Design review of a minibinder against a gammaproteobacterial octanoyltransferase

Target octanoyltransferase: MTSRLIVRHLDQQPYQNTWDQMKSFNEQRDKNTPDELWILEHDAVYTQGLAGKPEHILRTCEIPIVQTDRGGQVTYHGPGQLMLYTLFDIKRLGIGPRRLVSQLEQSLIDYLSTLGINAQGDPQAPGVYVHDAKIASIGLRIRRGCSYHGLALNVSLDTSPFQAINPCGFKGLAITQIAAYTPTTTVNEVKTKVVPHILNHFGYSEHTLYQNRLRQHQDDQYNAL

Starting binder: DEDDFLDNFFESLDEVFDFIRKHKLDPEFDEEEGVYSFWYDNNYIFVYVGPDDDFDIEIFFNF

A model of the two together, with the target as the first chain:
Amino acid sequence: MTSRLIVRHLDQQPYQNTWDQMKSFNEQRDKNTPDELWILEHDAVYTQGLAGKPEHILRTCEIPIVQTDRGGQVTYHGPGQLMLYTLFDIKRLGIGPRRLVSQLEQSLIDYLSTLGINAQGDPQAPGVYVHDAKIASIGLRIRRGCSYHGLALNVSLDTSPFQAINPCGFKGLAITQIAAYTPTTTVNEVKTKVVPHILNHFGYSEHTLYQNRLRQHQDDQYNAL
Amino acid sequence: DEDDFLDNFFESLDEVFDFIRKHKLDPEFDEEEGVYSFWYDNNYIFVYVGPDDDFDIEIFFNF
Repeated sequence: MTSRLIVRHLDQQPYQNTWDQMKSFNEQRDKNTPDELWILEHDAVYTQGLAGKPEHILRTCEIPIVQTDRGGQVTYHGPGQLMLYTLFDIKRLGIGPRRLVSQLEQSLIDYLSTLGINAQGDPQAPGVYVHDAKIASIGLRIRRGCSYHGLALNVSLDTSPFQAINPCGFKGLAITQIAAYTPTTTVNEVKTKVVPHILNHFGYSEHTLYQNRLRQHQDDQYNAL
Repeated sequence: DEDDFLDNFFESLDEVFDFIRKHKLDPEFDEEEGVYSFWYDNNYIFVYVGPDDDFDIEIFFNF
């Protein structure tokens, strides 16, 4: 038995509750706890990272702003943006923090290539880009060798909320999405087809999929065998 | 780089402090929380110091 990944499709979730559950998972996990990938969308929210500066919030609006413990500056989440939360023990995976970021970026780059979308990373600004427009954001926290938070992949969303901020602290940063290139691609398609690329890059040989279900005690017993 | 905590995990606090000195980093120390904090390579780093030279490193990647 090598490494396993538990994949959870959680549909649309409030940001705060999901963040609380990620913190709880990170605090309670041990060396025997399988890694998890949570795949979901959020109700509209701005999130401010620990590097966040108030000057990058350009206008007040009705969308709530949540101060978070992830890396980075301010960004937006909402319906049509696919969240990929990576709850990985990277010490157990045998990779360092830089490798975690690059493998996540490359997983998305490889998936996007199957859609005919040629994307790349940027050595000066983590994330996934098509030309000069950001199609995916990355923000992580690593504590005790275990990550949480993750990726935000723009699939088919209303991008107008980005006009109220300088995303990632960059004035004038262009935002793009999958639907700009393949208008018929849906969030439901992406949430399924992106997973094999993550499994491959991180060397997960097996995975278990749960629908609308968070971790329960028996999940640990299932994977211990 | 094996001497870089963004590429590997340090085994001791001595390695962390040697790294801080080698790179001429200027950490802040929060006495109440027992934590050093600093910017390195465009990331914000926390080093939590526990009993018996135990420690933990948190890394916040900058976008």

All structures and binding outcomes described here were computed, and none was measured in an assay.

Under the binder edits L6→Q/N62→H, predicted binding was worse, and the starting design remained the parent. Loop residue L6 had rested against target R98 and shared a backbone hydrogen bond with it, while N62 only grazed the target. The variant could not be docked reliably. Losing leucine's nonpolar surface may have loosened the loop, but the two edits were not tested separately.

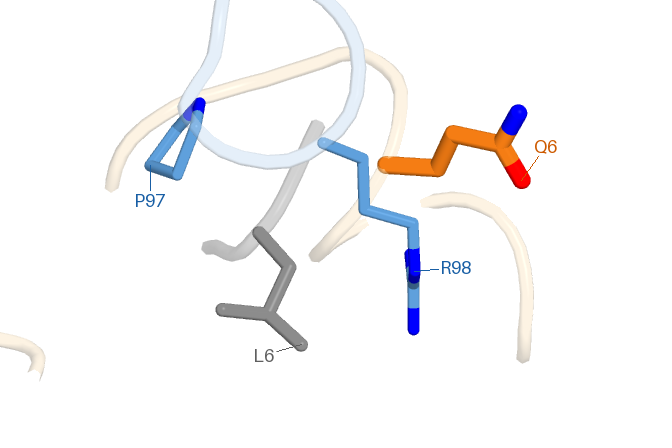
L6→Q near target P97 and R98, with the variant laid onto the parent's pose, the old side chain gray, the new one orange and target residues blue. In every panel, a dashed line is a polar contact in that particular model; the discussion ignores those that don't recur across predictions.

The edit F60→E was predicted to be neutral for binding and was not kept. From the binder's fourth strand, F60 had covered target L50, D69, R70, G71 and R141. Glutamate retained only L50 and G71, which suggests that the ring's wider coverage was not essential in this parent.

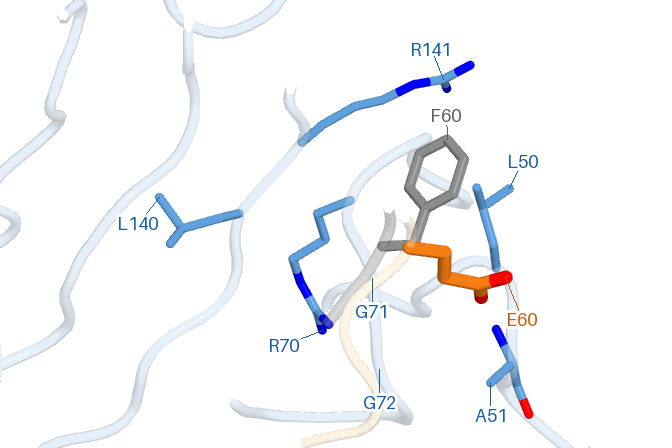
F60→E among target L50, R70, G71 and R141.

The modelled affinity of D41→G/E58→P/F60→Q came out behind the parent's, and the variant was dropped. No dependable pose emerged. The edits removed the salt bridges from binder D41 to target R98 and from binder E58 to target R141 and R143, along with the F60 ring. Proline also lacks a backbone NH and fits poorly in most strands, so either lost charge or a distorted strand could be responsible.

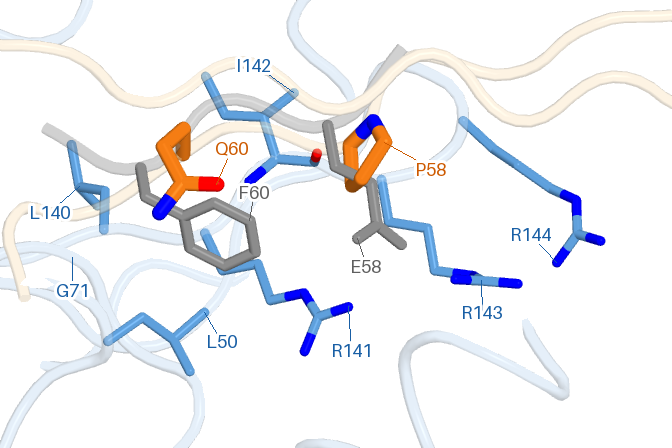
F60→Q and E58→P near target L50, R141 and R143, with the variant laid onto the parent's pose.

With E58→D/N62→G, computed binding improved, and this variant became the parent. The shorter aspartate kept the salt bridge to target R141 but gave up R143, and glycine made only glancing contact with target I138. Binder L6 gained target P97, while binder F61 and F63 traded some partners for target P126 and F170, respectively. Glycine may have let the chain end settle differently, though neither edit can be credited alone.

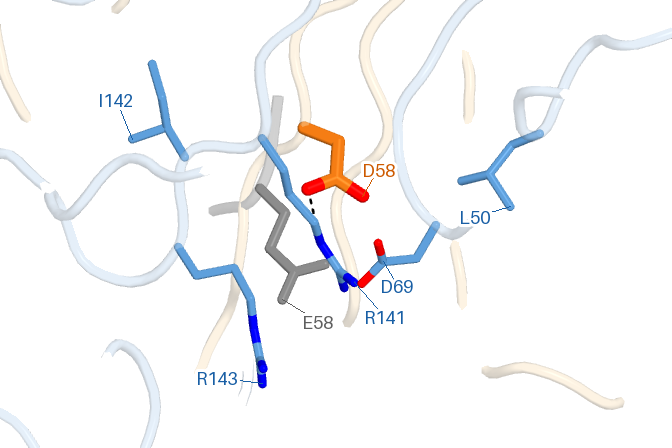
E58→D beside target R141 and R143.

The predicted effect of N8→H/D58→H was unfavorable, so the parent stood. Binder N8 had only brushed target G96, whereas D58 had paired with target R141. The variant's placement was too uncertain to read contacts from. A largely uncharged histidine cannot replace that salt bridge, which offers a plausible but unisolated explanation.

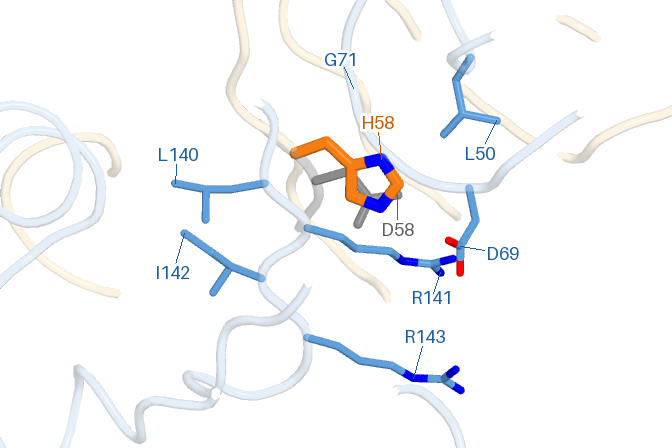
D58→H near target R141 and R143.

In predicted affinity, D56→E/I57→N/F60→Y fell behind the parent and was discarded. In the binder's fourth strand, D56 had formed salt bridges with target R143 and R144, I57 had lain lightly beside target I142 and R143, and F60 had met target L50 and R70. No trustworthy pose was found. Asparagine favors strands less than isoleucine does and may have weakened this one, but the other edits could also have contributed.

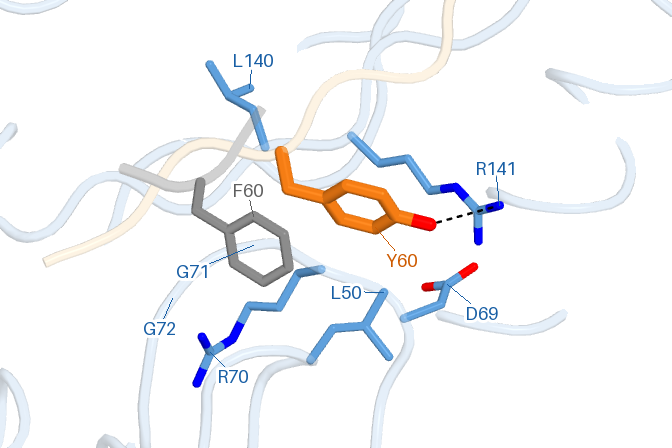
F60→Y among target L50, D69, R70 and R141.

Under D56→Y/F61→I, binding was predicted to be better, and both edits were carried forward. Tyrosine replaced the salt bridges at binder position 56 with a hydrogen bond to target R143 and close contact with R143 and R144, as an aromatic ring can lie along an arginine. I61 kept target V101 and L140, released P126 and I138, and added a backbone hydrogen bond to L140. A smaller, β-branched side chain may have let the strands pair more closely, although its share of the gain is unknown.

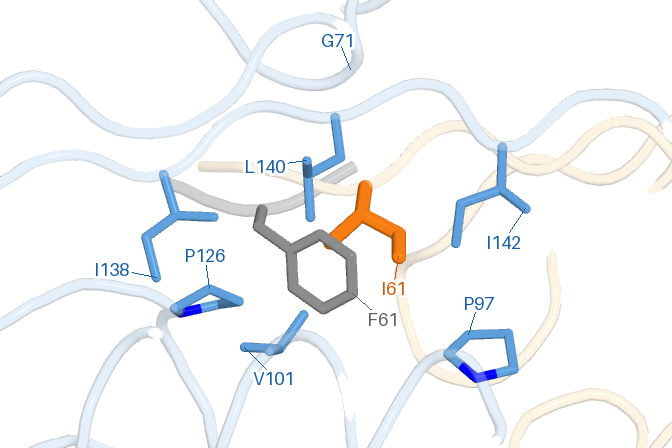
F61→I among target V101, P126, I138 and L140.

The single edit F63→N had a favorable computed effect and entered the parent. The binder's terminal phenylalanine had leaned on target F170, with its backbone hydrogen-bonded to K134. Asparagine still bonded to K134, made a backbone hydrogen bond with target Q73, and nestled against A125, P126 and C168. This site appears to suit a compact polar residue better than a large ring.

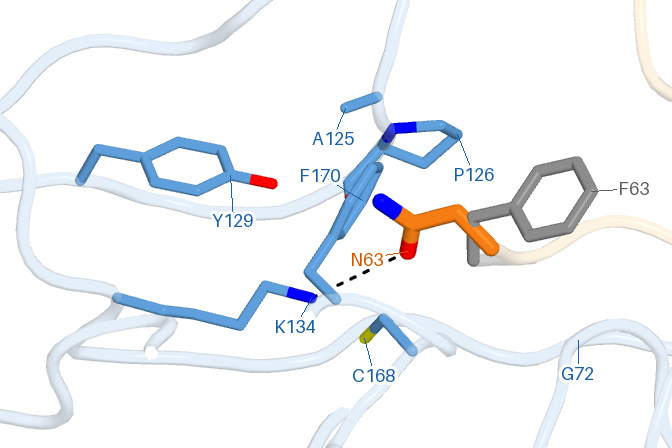
F63→N among target A125, P126, K134, C168 and F170.

The expected affinity of R21→E/Y44→L came out ahead, making it the new parent. Binder position 21, in the helix, had no lasting target contact with either side chain. In the third strand, L44 reached target L50, which Y44 had not steadily done. That nonpolar contact may have helped, as may the added negative charge against an arginine-rich site.

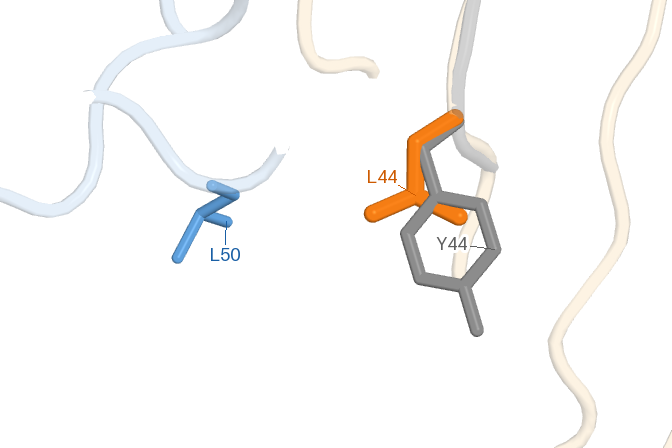
Y44→L beside target L50.

With F10→P/G34→R/W39→Y, modelled binding was better, and all three edits were retained. Binder positions 10 and 34 stayed off the interface, and position 39 skimmed target A51 both before and after, so their own contacts do not explain the result. Binder F9, however, gained target P97 and I142. The neighboring proline might have stiffened the loop in a helpful shape.

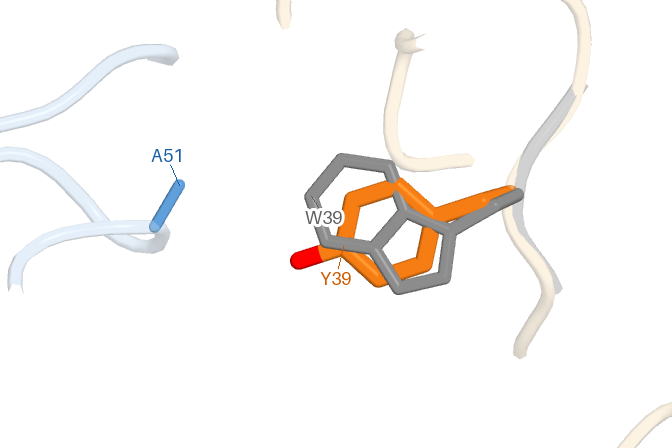
W39→Y near target A51.

For D41→E, the predicted effect was neutral, and the parent was unchanged. Both acids formed a salt bridge from this binder loop to target R98. The flexible arginine could apparently accommodate either length.

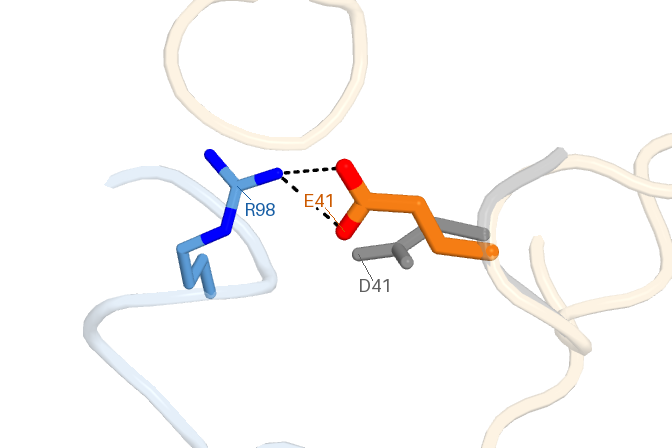
D41→E beside target R98.

Set against the parent, H23→K/D41→E/Y48→H came out ahead in computed affinity and replaced it. Binder E41 preserved the salt bridge to target R98, helix position 23 remained clear of the target, and strand position 48 lost a faint contact with target R141. Because D41→E alone had been neutral, the gain probably involved one or both of the other edits, for reasons the contacts do not reveal.

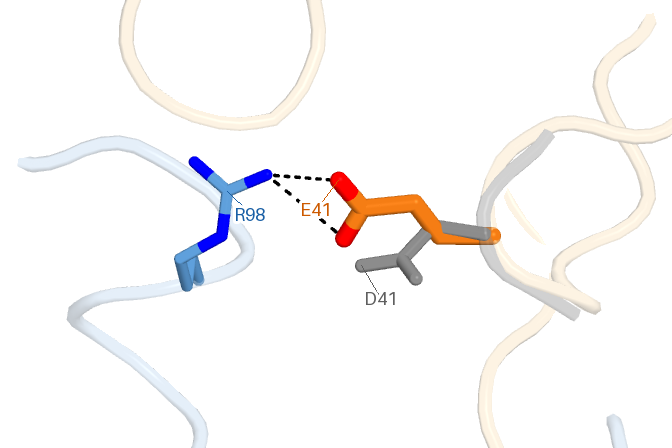
D41→E, as part of the triple edit, next to target R98.

Under D7→Q/Y56→W/I61→G, predicted binding was far worse, and the variant was rejected. The binder shifted on the target. Q7 exchanged a salt bridge with target R98 for a backbone hydrogen bond to G96, and W56 lay against target R141 and R143 rather than R143 and R144. G61 lost target V101, and its backbone bond moved from target L140 to I138. Binder D4 also lost R98, and binder I57 lost its backbone bond to target R144. Removing a nonpolar anchor and an acid together may have let the strand slip.

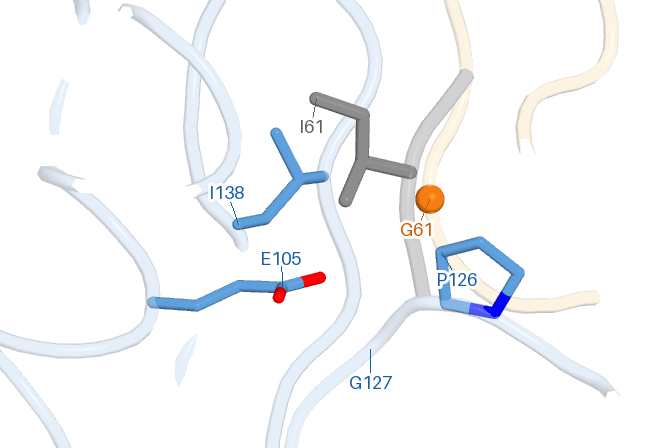
I61→G near target P126, G127 and I138, with the old binder laid onto the new pose.

The pair F5→Y/F60→L was unfavorable for modelled binding and was not adopted. Binder loop position 5 touched target P97 only lightly with either ring. L60 kept target L50 and R141 and exchanged D69 for R70 and G71, and a few contacts appeared elsewhere. These changes do not account for the decline, and since position 60 had earlier tolerated glutamate, the lost ring cannot simply be blamed.

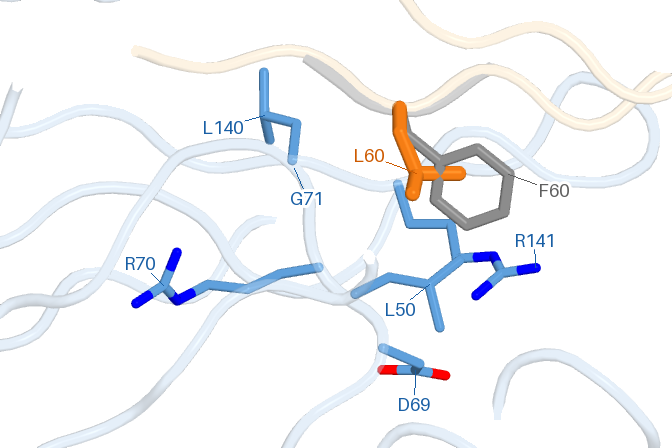
F60→L among target L50, D69, R70, G71 and R141.

The predicted affinity of F60→E/N63→F came out far behind, leaving the parent in place. Binder E60 kept target L50 and gained a salt bridge to R141. The restored F63, however, sat only loosely against the target, without asparagine's hydrogen bonds to target Q73, Y129 and K134 or its close fit against A125, P126 and C168. In earlier parents, F60→E alone had been neutral and F63→N alone favorable, so the terminal edit was the likelier cause.

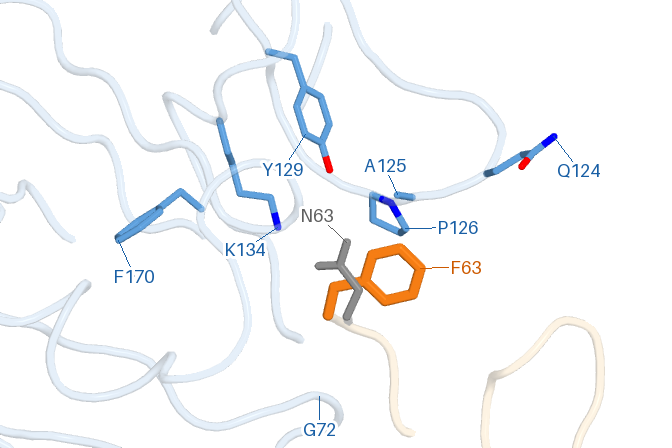
N63→F among target A125, P126, Y129 and K134.

With D7→A/E41→W/Y56→E, computed binding was far worse, and the parent was again retained. Binder A7 and W41 could not form the salt bridges their predecessors had made with target R98, although the tryptophan lay against it. Binder D4 lost its salt bridge to R98 too, and L6 lost its hold on that residue. E56 gained a salt bridge to target R144 but let go of R143. Dismantling the acidic cluster around R98 probably outweighed the new ion pair, though losing the tyrosine may also have mattered.

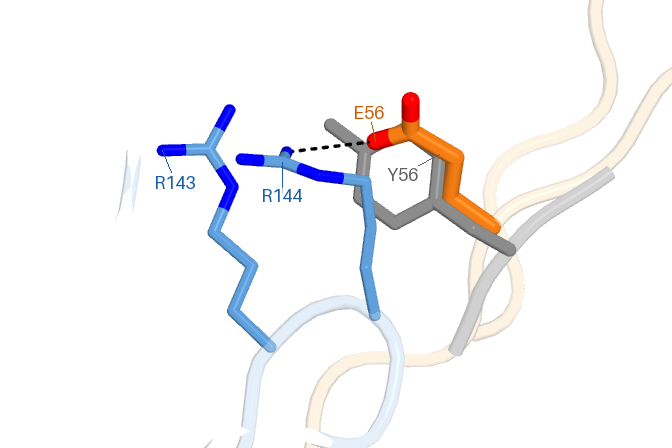
Y56→E beside target R143 and R144.

The best design overall was the parent established by H23→K/D41→E/Y48→H. It also carried E58→D/N62→G, D56→Y/F61→I, F63→N, R21→E/Y44→L and F10→P/G34→R/W39→Y. It was predicted to bind far better than the starting design, with a confidently modelled interface.

Final binder: DEDDFLDNFPESLDEVFDFIEKKKLDPEFDEEERVYSFYYENNLIFVHVGPDDDFYIDIFIGN

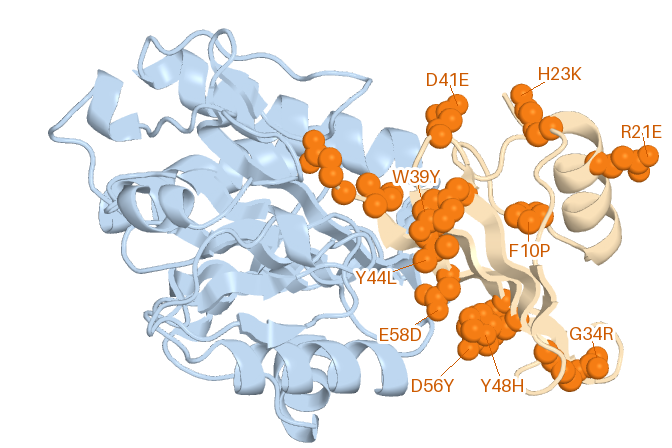
The whole final complex, with the target pale blue, the binder pale orange and side chains that differ from the start shown as orange spheres.

For this target, the predictions favor a binder strand that pairs through the backbone, with binder I57, I59 and I61 bonded to target R144, I142 and L140, respectively. Along it, they favor a tyrosine at binder position 56 against target R143 and R144, an acid at 58 facing R141, and a branched nonpolar residue at 61 against V101, although these preferences come from combined edits. Binder position 60, over target L50, accepted either phenylalanine or glutamate in one parent. The clearest single preference is for asparagine over phenylalanine at binder position 63, where it hydrogen-bonds to target Q73, Y129 and K134.

Away from that strand, the predictions favor acids at binder positions 4, 7 and 41 around target R98, with either aspartate or glutamate serving at 41. They also favor keeping nonpolar L6 against target P97 and R98, and F9 against target I90, K91, P97 and I142. The changes to avoid, judging mostly from variants with several edits, are stripping acids from around target R98 or R141, putting proline or glycine into the pairing strand, and returning a bulky ring to the binder's last position.